Scientist: The target is a DUF2007 domain-containing protein from Spirochaetota, with this sequence: MKTIYSSAFQDDAVVLLSLLHSAGIEGAIMADKMHSMNPLFSFSSMGFDIIVPDEAEEDALALAKDYRERKIKNHP

The starting binder is this nanobody: QVQLVESGGGLVRTGGSLRLSCAASGSSVRILSAKWYRQAPGLQREWIATILSKGYREYASSVEGRFTGSRENEETVYLYLNNLEPEDTAVYYCEVFDLSSLRSYWGQGTQVTVSS

All structures and binding outcomes here are computed predictions, not assay measurements.

Numbering each chain sequentially, what does the first trial, L52→Q/S53→G in the binder's CDR2, do?

Colleague: It is predicted to impair binding severely. Binder L52 lies against target I25, A56 and D59, and binder S53 hydrogen-bonds to that same aspartate. The variant cannot be placed reliably. A polar glutamine may suit this partly nonpolar patch poorly, and glycine may loosen the loop. The starting sequence remains the working design.

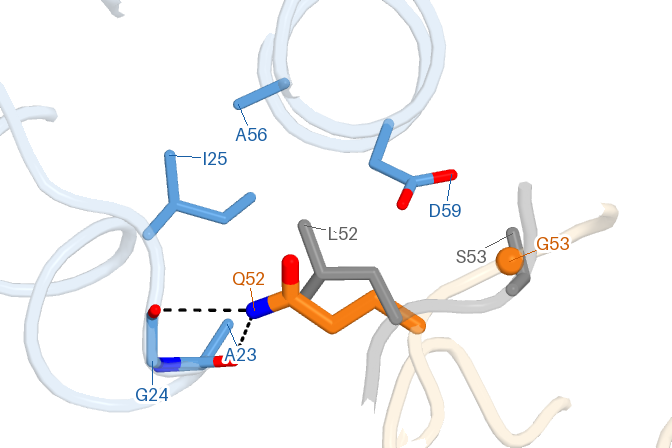
L52→Q/S53→G, with old side chains in gray, new ones in orange, and target residues including I25, A56 and D59 in blue. Throughout, dashed lines are the polar contacts of just the one model drawn; the text follows the consensus of the predictions, so the two can differ.

Scientist: What about L102→V/S104→R in CDR3?

Colleague: Predicted binding is greatly reduced, so neither mutation stays. Binder L102 rests on target R70, while binder S104 only grazes target S22. No dependable arrangement emerges afterward. Valine may be too short, or arginine too bulky, but their effects cannot be separated.

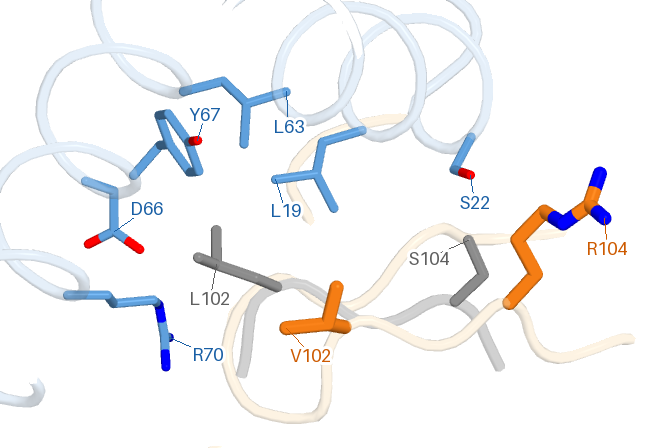
L102→V/S104→R, shown with target residues including S22 and R70.

Scientist: And L99→H/S104→T, in the same loop?

Colleague: That variant is far less likely to bind, by the model, and is set aside. Binder L99 covers A62 and L63 on a target helix. The new contacts are uncertain, though a polar histidine is plausibly a poor match for those nonpolar residues. The threonine could also contribute.

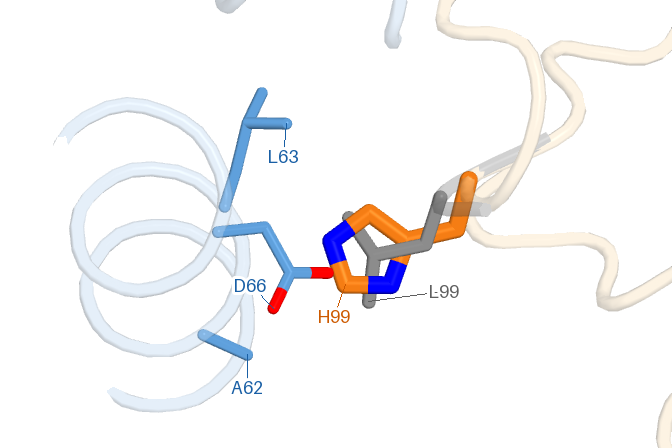
L99→H beside target A62, L63 and D66.

Scientist: How does S53→A/E58→Q in CDR2 fare?

Colleague: It is predicted to improve binding, and both mutations enter the working design. The binder's E58 sits near target E26, another negative charge. Neutral glutamine makes no consistent contact at this stage, but presumably relieves the repulsion. Binder A53 loses serine's hydrogen bonds to target D59 and merely brushes it, so those bonds appear dispensable in this combination.

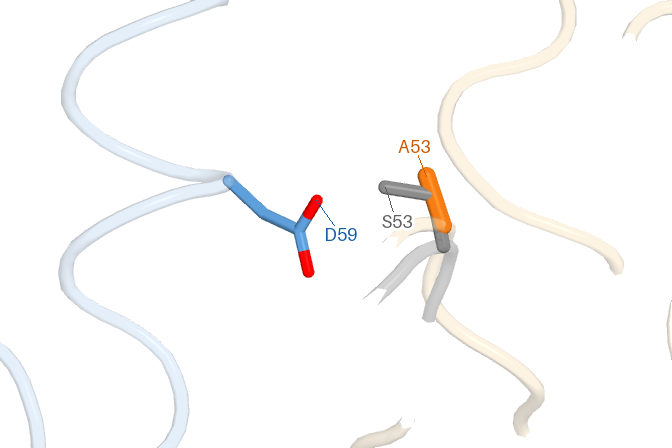
S53→A next to target D59.

Scientist: What happens with F97→M in CDR3?

Colleague: It is expected to hurt badly, and phenylalanine stays. The binder's ring sits against target L19, S22, A23 and L63, spanning two helices. With methionine, the model finds no convincing complex. A flexible nonpolar chain apparently cannot replace the broad, rigid ring.

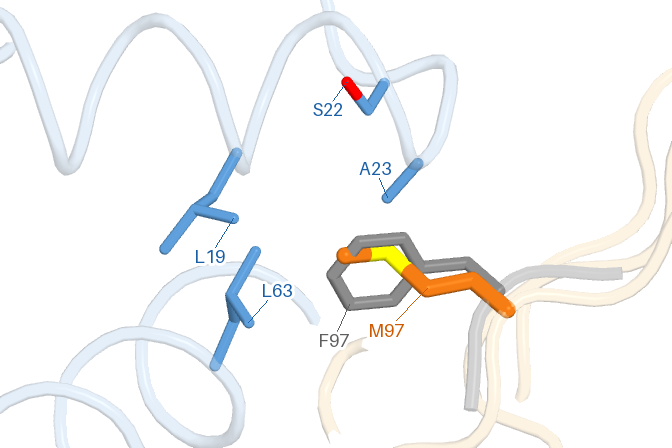
F97→M among target L19, S22, A23 and L63.

Scientist: And L99→D on its own?

Colleague: Predicted binding is reduced, so leucine is retained. The aspartate still touches target L63, but trades contact with target A62 for D66. Bringing like charges together while giving up nonpolar surface probably accounts for the cost.

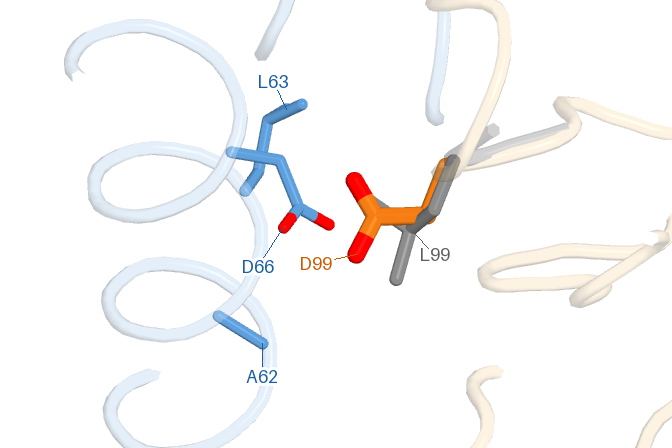
L99→D with target A62, L63 and D66.

Scientist: What does L32→K/K54→N do, across CDR1 and CDR2?

Colleague: It is predicted to impair binding sharply and is dropped. Binder L32 nestles against target D59 and L63. Binder K54 lies along target E58 and D59, with its backbone hydrogen-bonded to D59. The variant's placement is unresolved. Burying a lysine near target L63 could be costly, but this trial does not isolate that effect.

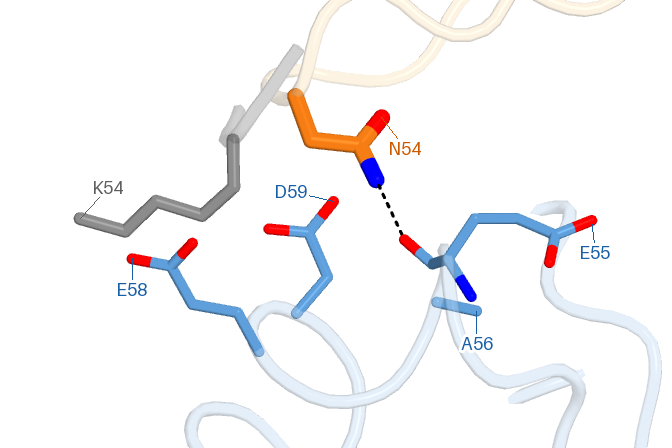
K54→N near target E55, A56, E58 and D59.

Scientist: How about L32→Y/K35→R, both in CDR1?

Colleague: By the model, this pair is much less likely to bind, and the working design stands. It alters both the leucine touching target D59 and L63 and the lysine that hydrogen-bonds to the backbone of target S22. Larger side chains might crowd these sites, although there is no trustworthy structure to show it.

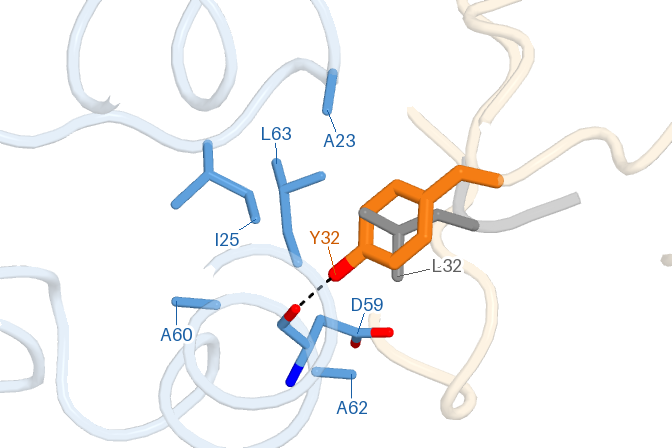
L32→Y with target residues including I25, D59 and L63.

Scientist: What comes of L52→F/Y56→R in CDR2?

Colleague: Predicted binding is improved, and both mutations are carried forward. Binder F52 keeps leucine's contacts with target I25 and D59 and also reaches G24. Binder Y56 simply leans on target E55, whereas arginine keeps that contact and forms salt bridges with target E26 and E55. Binder L99 also gains contact with target D66. Broader packing and complementary charge could each help, so the credit goes to the pair.

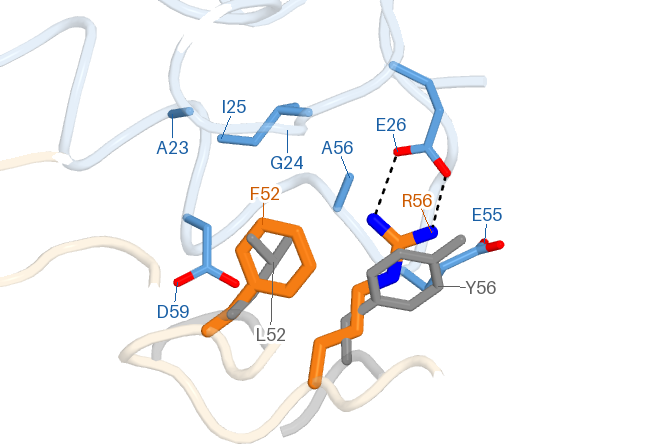
L52→F/Y56→R with target residues including G24, I25, E26, E55 and D59.

Scientist: Back in CDR3, what about F97→L?

Colleague: It is expected to hurt a great deal and is not adopted. Phenylalanine's fit against target L19, S22, A23 and L63 gives way to an uncertain complex. Together with the methionine trial, this suggests that the site needs the ring's size and shape as well as its nonpolar character.

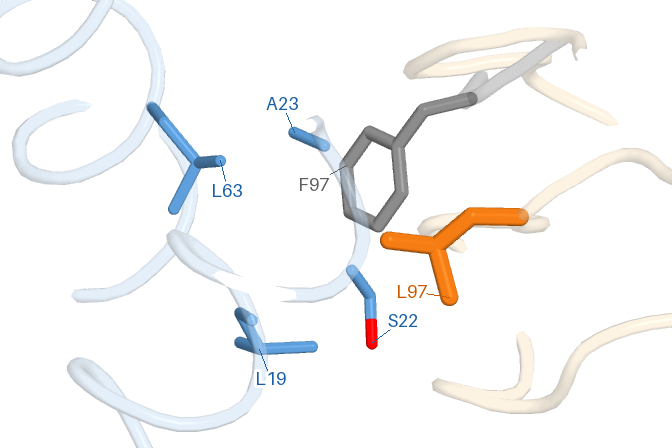
F97→L beside target L19, S22, A23 and L63.

Scientist: And K54→S in CDR2?

Colleague: This variant is more likely to bind, by the model, and becomes the working design. Serine preserves the contact with target E58 and the backbone hydrogen bond to target D59, while replacing lysine's packing against D59 with a further hydrogen bond. A small hydroxyl group seems to suit this spot better than a long, charged chain. The gain comes even though binder L102 loses a contact with target L19.

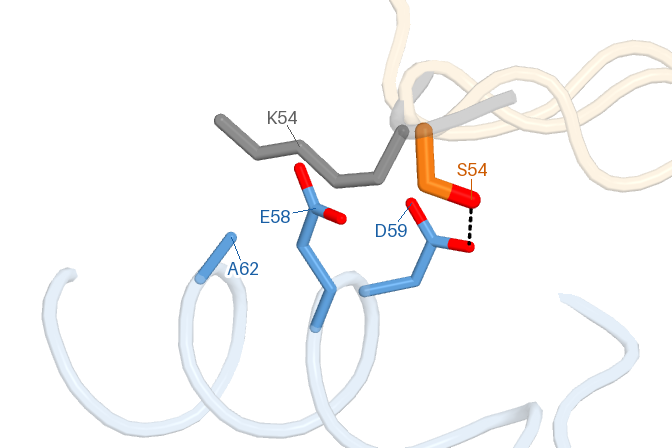
K54→S with target E58, D59 and A62.

Scientist: What is the outcome for F97→P/L99→R in CDR3?

Colleague: Predicted binding is steeply reduced, so both are discarded. Of the target residues under phenylalanine, proline reaches only A23. Binder R99 forms a salt bridge with target D66 and a backbone hydrogen bond to target R70, but also brings its positive charge close to that arginine.

Elsewhere, binder R56 exchanges its salt bridges to target E26 and E55 for one to D59 and a contact with A56. Binder L32 leaves target D59, and binder S100 settles against target R70. The new interactions apparently cannot make up for the lost packing and the rearrangement.

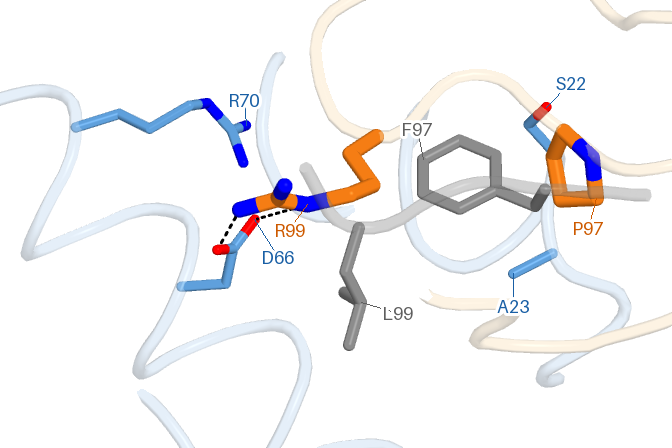
F97→P/L99→R, with the old binder laid onto the new pose, near target S22, A23, D66 and R70.

Scientist: How does S104→N, also in CDR3, compare?

Colleague: Predicted binding is essentially unchanged, and serine stays. Where serine skims target S22, asparagine hydrogen-bonds to its backbone, but binder F97 loses contact with that same residue. The gain and loss may cancel.

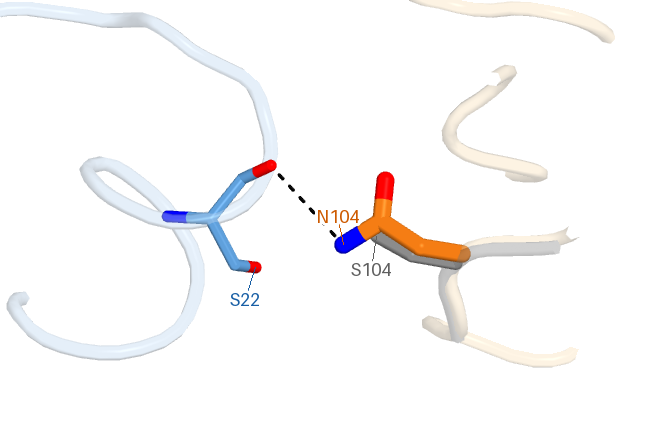
S104→N next to target S22.

Scientist: What does L32→Y do alone?

Colleague: It is predicted to impair binding strongly, so leucine remains. Tyrosine keeps the contact with target L63 but loses D59. Binder R56 now touches target A56 and loses its salt bridges to E26 and E55. The working design's hydrogen bond from binder Q58 to target E26 also disappears. The larger ring in CDR1 may shift the binder enough to disturb CDR2.

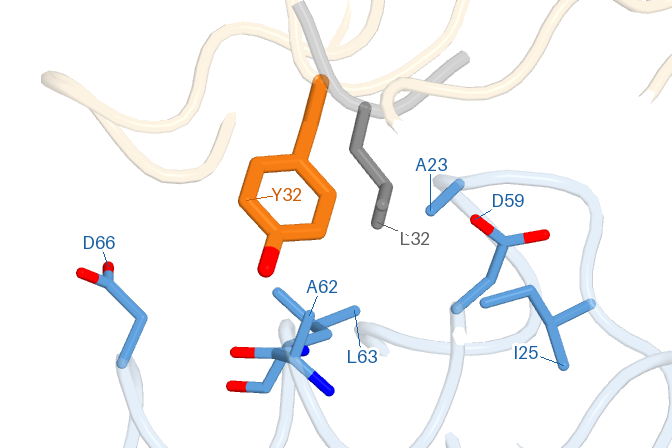
L32→Y among target residues including D59, A62 and L63.

Scientist: And L32→I/S54→Y, in CDR1 and CDR2?

Colleague: The pair is expected to hurt considerably and is left out. The binder has no well-defined position, so the fate of its contacts with target E58, D59 and L63 is unclear. Isoleucine branches closer to the backbone than leucine, and tyrosine holds its hydroxyl much farther out than serine. Either could spoil a close fit.

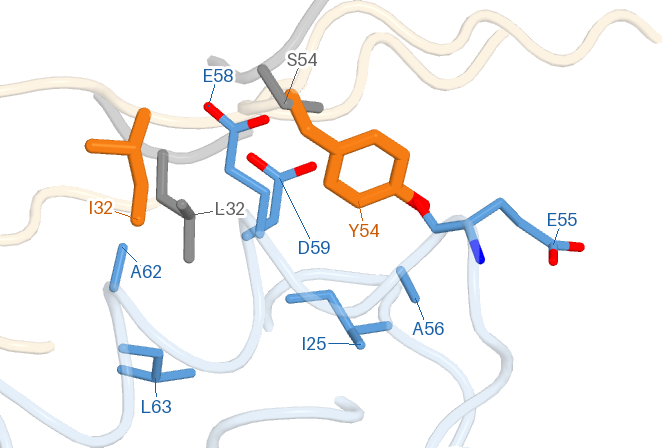
L32→I/S54→Y, with the variant laid onto the earlier design's pose, near target residues including E58, D59 and L63.

Scientist: What about S101→D in CDR3?

Colleague: By the model, it is about as likely to bind as before, and the working design keeps serine. Both side chains make only glancing contact with target R70, so the added negative charge yields no salt bridge. Binder L102 regains contact with target L19, while binder S100 loses its backbone hydrogen bond to target R70, perhaps an even trade.

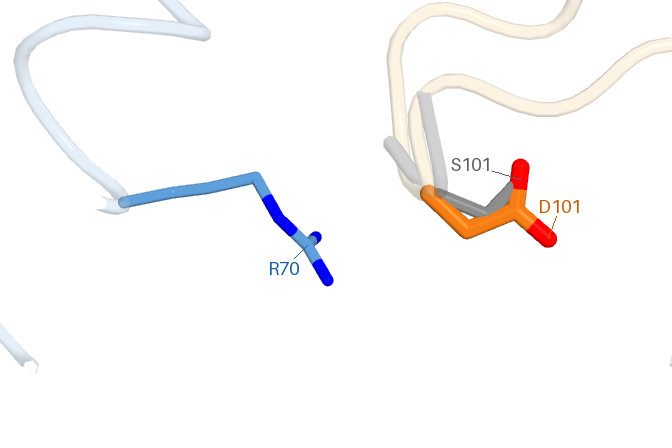
S101→D beside target R70.

Scientist: Which design comes out best overall?

Colleague: The one carrying L52→F/S53→A/K54→S/Y56→R/E58→Q. Its predicted binding is greatly improved over the start, and its interface is modelled with confidence. Its sequence is: QVQLVESGGGLVRTGGSLRLSCAASGSSVRILSAKWYRQAPGLQREWIATIFASGRRQYASSVEGRFTGSRENEETVYLYLNNLEPEDTAVYYCEVFDLSSLRSYWGQGTQVTVSS

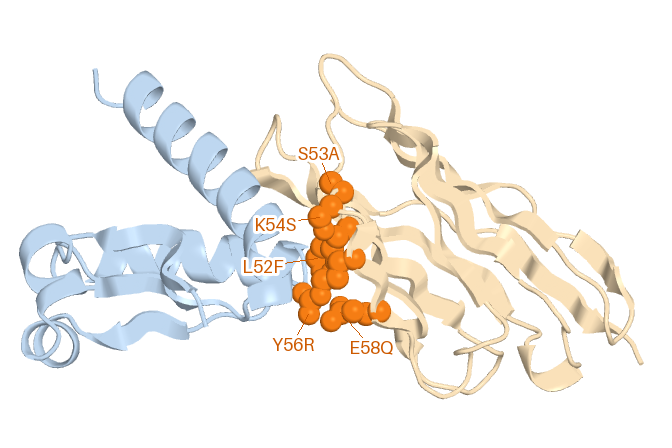
The whole final complex, with the target in pale blue, the binder in pale orange, and side chains that differ from the start as orange spheres.

Scientist: So what does this target want from a binder?

Colleague: The predictions favor a closely fitted nonpolar center. That means the ring of binder F97 over target L19, S22, A23 and L63, with binder leucines 32 and 99 also meeting target L63. Binder F52 extends the packing to target G24 and I25.

Along the acidic edge, they favor a small hydrogen-bond donor at binder position 54 for target D59, arginine at binder 56 for target E26 and E55, and neutral glutamine at binder 58 for target E26. The support for binder F52, A53, R56 and Q58 comes only from paired mutations.

The best model also retains the salt bridge from binder R30 to target D66, hydrogen bonds from binder S33 and K35 to the target backbone at A23 and S22, and contacts from binder S100 and L102 to target R70.

On the binder, the predictions argue against losing the ring at 97, putting a bulky tyrosine at 32, charging position 99, or placing acidic side chains beside target E26 or D66.